Q: What surface does the binder cover on this target, a YceI-like lipid/polyisoprenoid-binding protein from Actinomycetota?

Target: MATDVTPERLAGTWNFAPVHSAATFSVKYLVAPFRGELTDVQAQLEGGRLTGAVKVASIAVKDENLAAHLQGPDFFDAEQHPEIAFSSDRIEIDGDRVTLTGELTIKGVSQPVTATGTISGPTEDFMGNVRLGLSLEATIDRTAYGVSWNAPLPKGGNALGNDVTLAVELEFHKA

Starting 65-residue minibinder: SEEEEEKIVETGKDILENNNPEEIKKILEKLGYEPDSKEYYITYYFLNYFYKEDPEKLKEILKEI

The predicted pose of the binder on its target:
Amino acid sequence: MATDVTPERLAGTWNFAPVHSAATFSVKYLVAPFRGELTDVQAQLEGGRLTGAVKVASIAVKDENLAAHLQGPDFFDAEQHPEIAFSSDRIEIDGDRVTLTGELTIKGVSQPVTATGTISGPTEDFMGNVRLGLSLEATIDRTAYGVSWNAPLPKGGNALGNDVTLAVELEFHKA
Amino acid sequence: SEEEEEKIVETGKDILENNNPEEIKKILEKLGYEPDSKEYYITYYFLNYFYKEDPEKLKEILKEI
């Protein structure tokens, strides 16, 4: 019944500002959160459609051996699947709140995903630049993408949680 | 891969022969993975991540497992 419409606030052509943008992930390991960054984030916002990619090789965690293993076949298998990619299907804005549905591809597997968060702007700064910010979060099941390494615990269950929280902060400047 | 397995075995020998934080050794002992397994060495890398991030997390982990 309803047609997908582009929110007016996202209309037009926007230049991505990577310096002010970031991507992170979080997943439970045993009783504690394990967190990392993805330091090479690219995004496009054109005509109200958001697409993006992060390079798996840009995963940064505070242990270089763990970072190397995350690149391997038990995790992301960066040699065969160098990017995590997203493409929006529908973006809904209500005030400063955003709900975004689309497709997330990890390890060559695409799944529908819903991200929620906030939008700031468009606003004009004192230099005349029109800026737009998106702060988005999604929780996904990593095993649905084949990122399924785990280790059994002696009392039952597994060491690494399946639910991964992905978060991005994206900034754009009106072309 | 064989290269990955060789690195895992070398890391395990390093863990056993070197002076690591006591909490890491205790956690690995409680979890009970075979020292030549992927579970053992990948677990060690996660624990080392926590040691570098916030060493008190290792104490929390040890209490809860």
């Amino acid at each position: 019944m309803a047609t997908d419409v582009t929110p007016e606030r996202l209309a037009g052509t926007w230049n991505f500002a990577p310096v002010h943008s970031a991507a992170t992930f979080s997943v439970k390991y045993l009783v504690a959160p394990f967190r990392g960054e993805l330091t090479d984030v690219q995004a496009q916002l054109e005509g109200g459609r958001l697409t993006g990619a992060v390079k798996v090789a840009s995963i940064a965690v505070k242990d270089e051996n763990l970072a190397a293993h995350l690149q391997g076949p038990d995790f992301f298998d960066a040699e065969q699947h160098p990017e995590i990619a997203f493409s929006s299907d529908r973006i809904e804005i209500d005030g400063d709140r955003v709900t975004l549905t689309g497709e997330l591809t990890i390890k060559g597997v695409s799944q529908p995903v819903t991200a929620t968060g906030t939008i700031s702007g468009p606003t004009e700064d004192f230099m005349g630049n029109v800026r737009l910010g998106l702060s988005l979060e999604a929780t996904i099941d990593r095993t649905a993408y084949g990122v399924s390494w785990n280790a059994p615990l002696p009392k039952g269950g597994n060491a690494l949680g399946n639910d991964v929280t992905l978060a991005v902060e994206l900034e754009f400047h009106k072309a | 891969s064989e290269e990955e397995e060789e690195k895992i075995v070398e890391t395990g020998k390093d863990i056993l022969e070197n002076n690591n934080p006591e909490e890491i050794k205790k956690i690995l002992e409680k979890l009970g993975y075979e020292p030549d397994s992927k579970e053992y060495y990948i677990t060690y890398y996660f624990l080392n991540y926590f040691y570098k991030e916030d060493p008190e997390k290792l104490k929390e982990i040890l209490k809860e497992i």

A: It covers a hydrophobic patch formed by target Y29, F34, L66, F75, W149 and L160, bordered by charged K62, D63 and D74. The binder's third helix makes most of the contacts. All structures and binding outcomes here are computed, not measured.

Q: In the first round, are the binder changes Y49→E and F50→I likely to strengthen binding?

A: No, they probably weaken it greatly. Binder E49 trades tyrosine's hydrogen bond to the backbone of target R35 for bonds to the K62 and D63 backbone, but puts a charge beside hydrophobic F34 and L66. Binder I50 keeps target Y29 and loses A32, P33 and F34. Either could be costly.

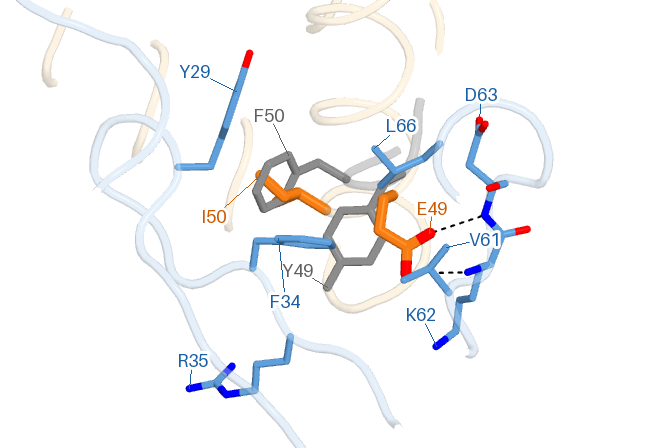
Y49→E and F50→I near target Y29, F34 and K62, with old side chains gray, new ones orange and target residues blue. Dashes in these pictures mark polar contacts in a single prediction; a bond that most other predictions lack is treated as absent in the text.

Q: If we make I42→S and N48→H, do we lose affinity?

A: Yes, predicted affinity falls sharply. Binder S42 gains a hydrogen bond to target H69 but leaves F75, and serine may be too polar for this aromatic corner. Binder H48 still bonds to target D63, though binder K52 loses its salt bridge there.

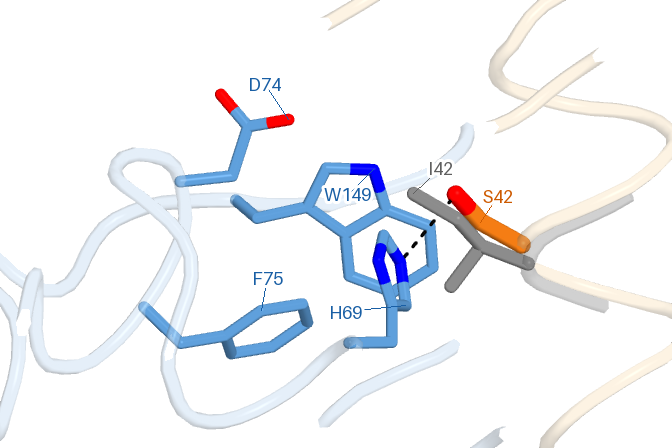
I42→S beside target H69, F75 and W149.

Q: Does a variant with L31→I, K57→R, E64→D and I65→R retain, exceed or fall short of the binding of the best design so far?

A: It is predicted to fall far short. Binder E64 and I65 originally rest against target V31 and L30, so arginine at 65 could spoil a hydrophobic contact. The variant cannot be placed reliably, leaving the cause open.

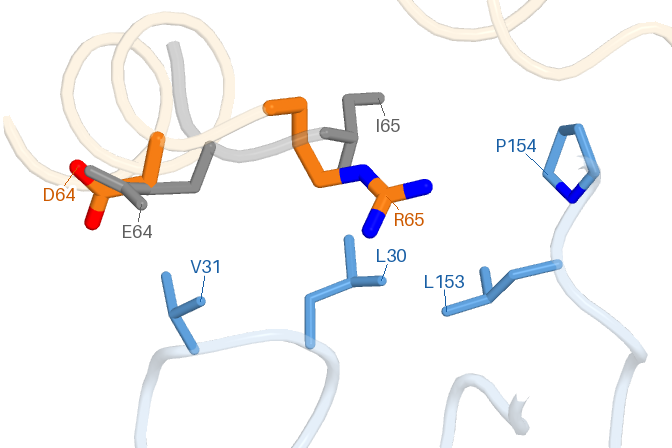
I65→R and E64→D with target L30 and V31.

Q: With E4→K, K7→E, L31→V and F46→W, would binding suffer?

A: Yes, badly, in the prediction. Binder positions 4, 7 and 31 have little or no target contact, whereas F46 sits in the middle of the hydrophobic patch. Tryptophan there reaches target L70 but loses F75, suggesting the larger ring fits differently.

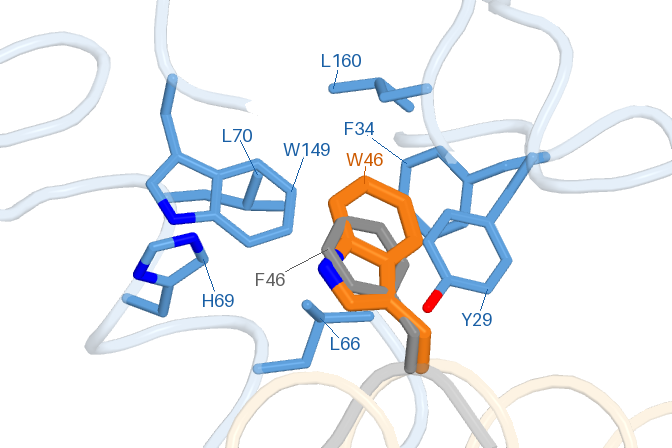
F46→W among target F34, L66, L70 and W149.

Q: Are Y45→F and F50→L likely to strengthen binding?

A: No, they are probably neutral, and the starting design stays. Binder F45 meets target N65, L66 and H69 as tyrosine does, so the hydroxyl seems dispensable. Binder L50 keeps target Y29 and A32 while giving up P33 and F34.

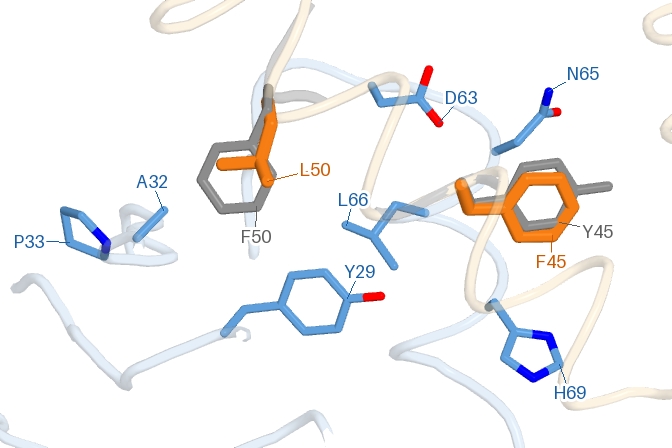
Y45→F and F50→L near target Y29, A32, L66 and H69.

Q: Do we lose affinity with I8→L, K38→G, Y49→F and E53→N?

A: Yes, a large loss is predicted. Binder L8 lets go of target H69, and F49 lacks the hydroxyl to bond with the backbone of target R35. Binder G38 and N53 give up salt bridges to target D74 and K62, respectively. These losses may add up.

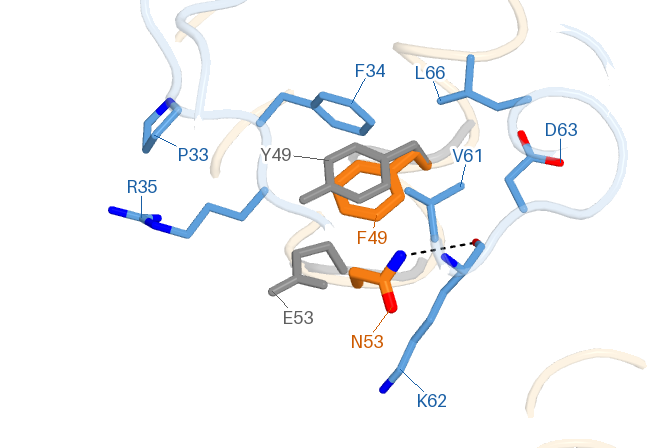
Y49→F and E53→N beside target F34, R35 and K62.

Q: How does a variant with I8→S, Y33→V, T43→I and F46→M compare with the best design so far?

A: Its predicted binding falls far short. The changes remove the binder's central F46 ring and Y33, which lies against target A151 and P152 and bonds to the P152 backbone. No dependable complex emerges, so the new contacts are unknown.

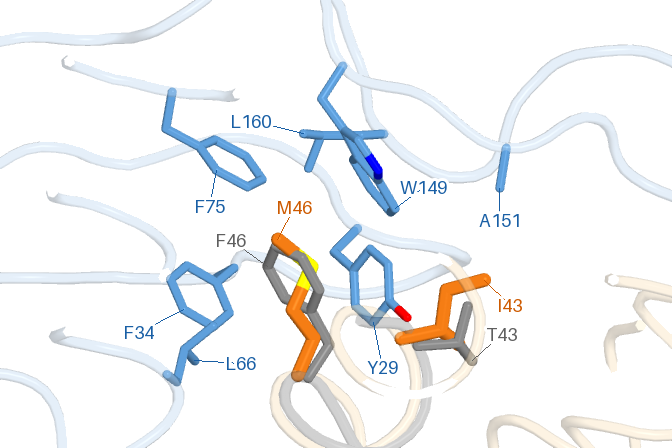
F46→M and T43→I with target Y29, F34 and W149.

Q: Would binding suffer from E39→D, E53→D, E64→R and I65→L?

A: Yes, it is expected to suffer greatly. The shorter binder D39 no longer reaches target A151, and binder L65 leaves target L30. Binder D53 keeps the salt bridge to target K62 and R64 bonds to the backbone of target V31, apparently without compensating.

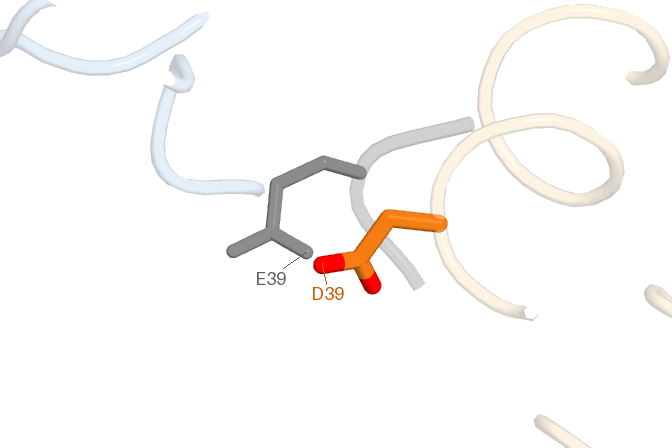
E39→D, with the old binder overlaid on the new pose and no target residue near enough to draw.

Q: Are K7→R, I42→R, F46→H and Y49→F likely to strengthen binding?

A: No, they probably weaken it severely. The binder shifts: its R7 and R42 make no stable contact, F49 slides toward target N65 and H69, and H46 keeps only target W149. Polar side chains at 42 and 46 plausibly suit the hydrophobic patch poorly.

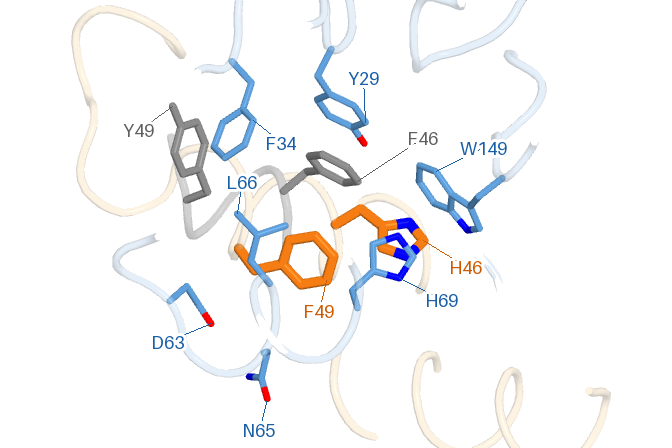
Y49→F and F46→H near target L66, H69 and W149.

Q: If we make T43→F and N48→V, do we lose affinity?

A: Yes, predicted affinity drops steeply. Valine cannot make binder N48's side-chain hydrogen bond to target D63, and a ring may crowd the spot where binder T43 grazes target Y29. The binder's placement is too uncertain to confirm either idea.

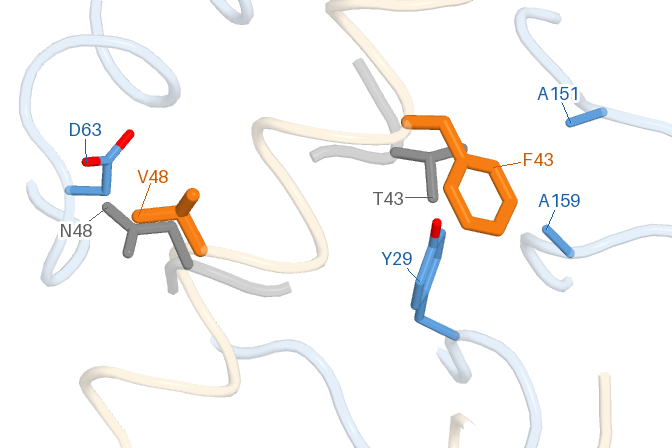
T43→F and N48→V with target Y29 and D63.

Q: Does a variant with T43→H and Y45→K retain, exceed or fall short of the best design so far?

A: It falls far short in predicted binding. Binder H43 gains a hydrogen bond to target Y29, but binder Y33 and E39 lose contact with target P152 and A151. Binder K45 keeps tyrosine's neighbors, though its charge may sit poorly by target L66.

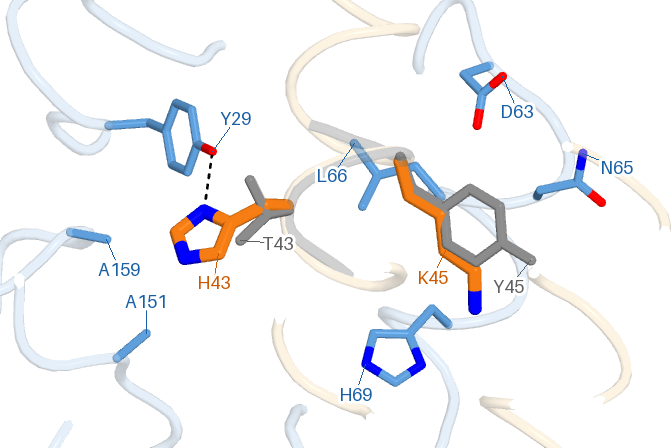
Y45→K and T43→H near target Y29, L66 and A151.

Q: With E39→I, I42→V, Y49→S and F50→L, would binding suffer?

A: No, predicted binding improves, and all four changes carry forward. Binder I39 offers target A151 a nonpolar partner, V42 keeps target W149 while trading F75 for H69, and L50 meets target Y29 and F34. Small binder S49 bonds to the backbone of target K62 and D63, as glutamate does in round one, but without a charge. Binder E53 and K57 now bond to the backbone of target R35 and P33. The helix may seat better, but no single change can take the credit.

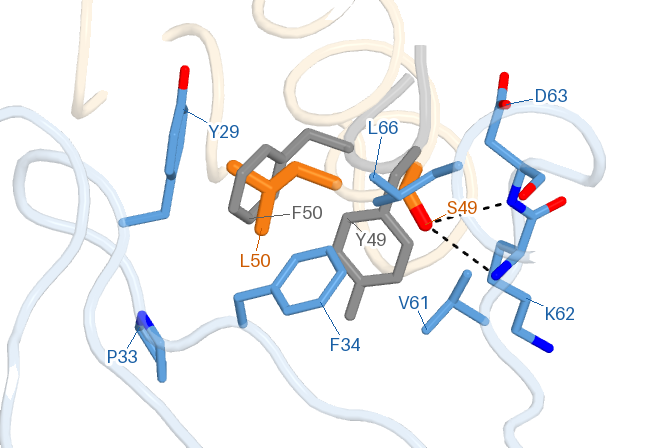
Y49→S and F50→L beside target Y29, F34, K62 and D63.

Q: Are K38→E and L47→F likely to strengthen that design's binding?

A: No, they probably weaken it greatly. Binder E38 turns a salt bridge with target D74 into a meeting of like charges, the likelier culprit. Binder F47 keeps leucine's contact with target Y29 and adds L30.

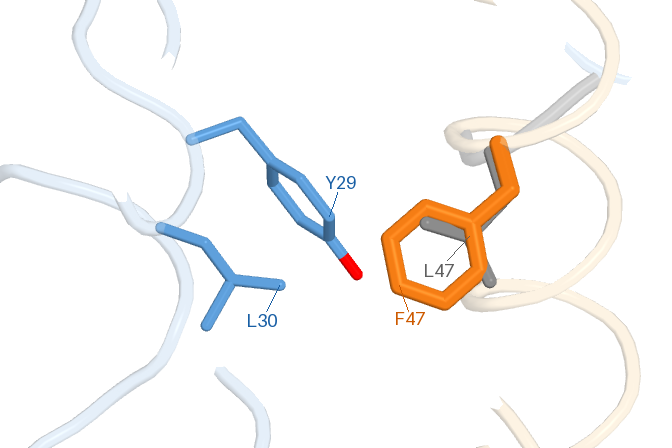
L47→F beside target Y29 and L30.

Q: Do we lose affinity with I15→K and K57→A?

A: No, predicted affinity is about the same, and neither change is kept. Binder position 15 goes from brushing target N65 to a salt bridge with target E64. Binder A57 loses the bond to target P33 but removes a positive charge near target R35. These effects may cancel.

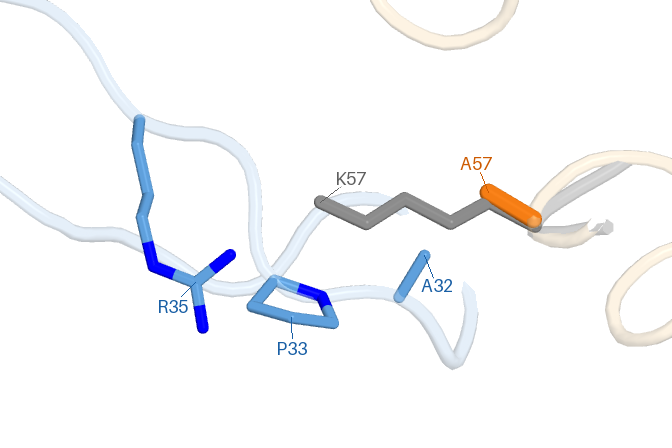
K57→A near target A32, P33 and R35.

Q: How does a variant with I15→L and N48→R compare with the best design so far?

A: It exceeds it in predicted binding, so both changes stay. Binder R48 replaces a hydrogen bond to target D63 with a salt bridge, and binder K52 now pairs with target D63 and E64. Binder L15 only grazes target N65, like isoleucine, so charge pairing is the likelier explanation.

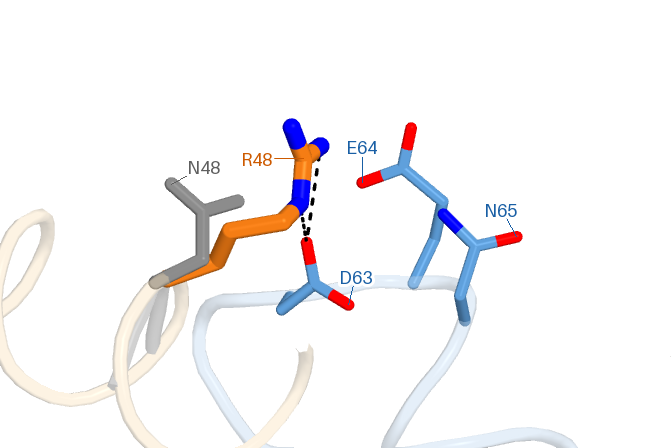
N48→R beside target D63, E64 and N65.

Q: Would binding suffer from V9→I and Y45→F?

A: No, it is predicted to improve, and both carry forward. Binder position 9 has no stable target contact either way, and F45 keeps target N65 and L66. The contacts do not explain the gain, and Y45→F is also part of a neutral pair in round five.

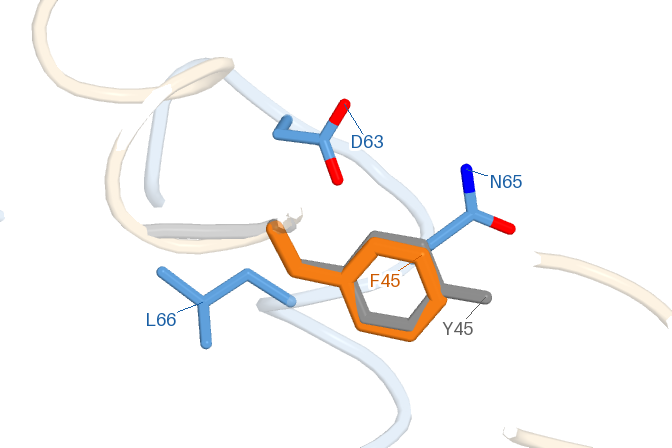
Y45→F near target N65 and L66.

Q: Are F45→L and L50→M likely to strengthen binding?

A: No, they probably weaken it. Binder L45 keeps target N65 and L66, and M50 adds target A32 to Y29 and F34, while binder I39 loses target A151. Leucine may cover its site less well than a ring, but the contacts do not settle it.

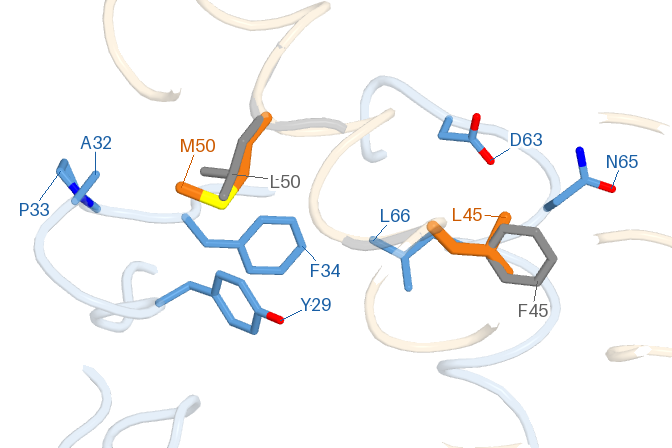
L50→M and F45→L near target Y29, F34 and L66.

Q: If we make F45→Y and S49→Y, do we lose affinity?

A: Yes, restoring both tyrosines brings a large predicted loss. Binder Y45 has the same neighbors as phenylalanine. Binder Y49 gives up serine's bonds to the backbone of target K62 and D63 and bonds to that of R35, which binder E53 releases. It touches more of the target, yet its bulk may disturb the fit.

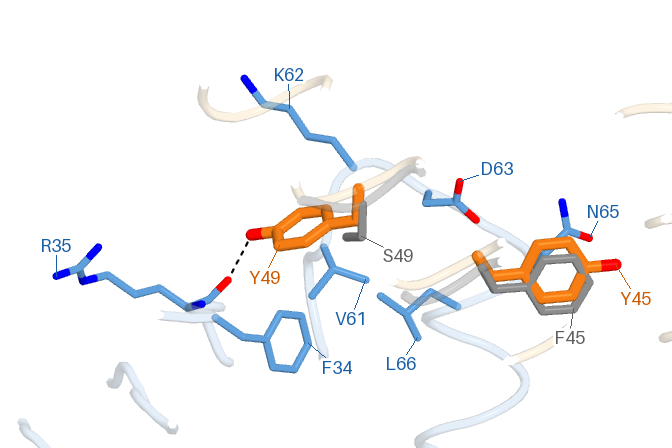
S49→Y and F45→Y beside target R35, K62 and L66.

Q: Does a variant with L31→S, F46→W, R48→K and E53→F retain, exceed or fall short of the best design so far?

A: It is predicted to fall far short. Binder S31 stays peripheral and K48 keeps the salt bridge to target D63. However, binder W46 again trades target F75 for L70, F53 leaves target R35, and S49 loses its backbone bonds. The blame cannot be apportioned.

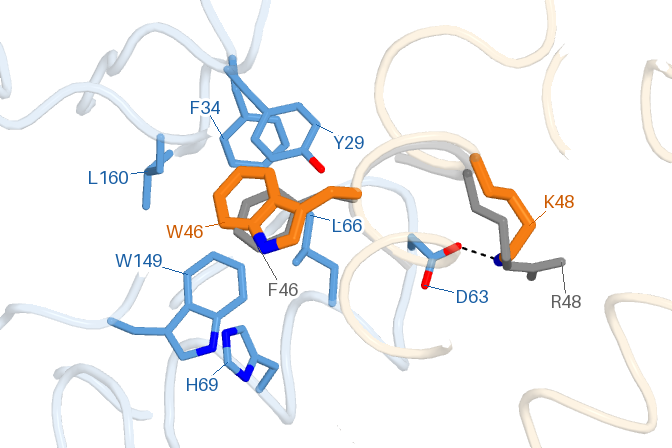
F46→W and R48→K near target F34, D63 and W149.

Q: Which design is best overall?

A: The one from round sixteen, with V9→I, I15→L, E39→I, I42→V, Y45→F, N48→R, Y49→S and F50→L. Its predicted binding is far better than the start's, and its interface is modelled with confidence.

Final sequence: SEEEEEKIIETGKDLLENNNPEEIKKILEKLGYEPDSKIYYVTYFFLRSLYKEDPEKLKEILKEI

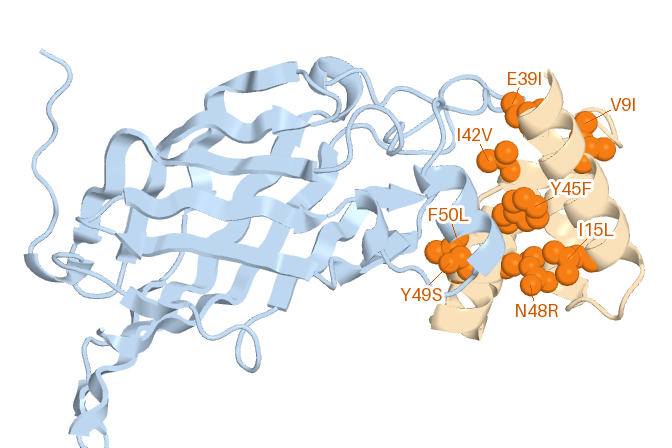
The final complex, with the target pale blue, the binder pale orange and side chains that differ from the start as orange spheres.

Q: What does this target want from a binder?

A: The predictions favor a helix with a hydrophobic core: binder F46 in the central patch, V42 by target W149, F45 by L66, L50 by Y29 and F34, and I39 by A151. Around it, they favor a small, uncharged hydrogen-bonder at binder 49, positive binder R48 and K52 facing target D63 and E64, and binder K38 facing target D74. Binder Y33 and E53 add bonds to the target's backbone.

They disfavor replacing binder F46, polar residues at 42, larger residues at 43, an acid at 38, and a charge or ring at 49. Because the changes come in groups, these preferences remain inferences.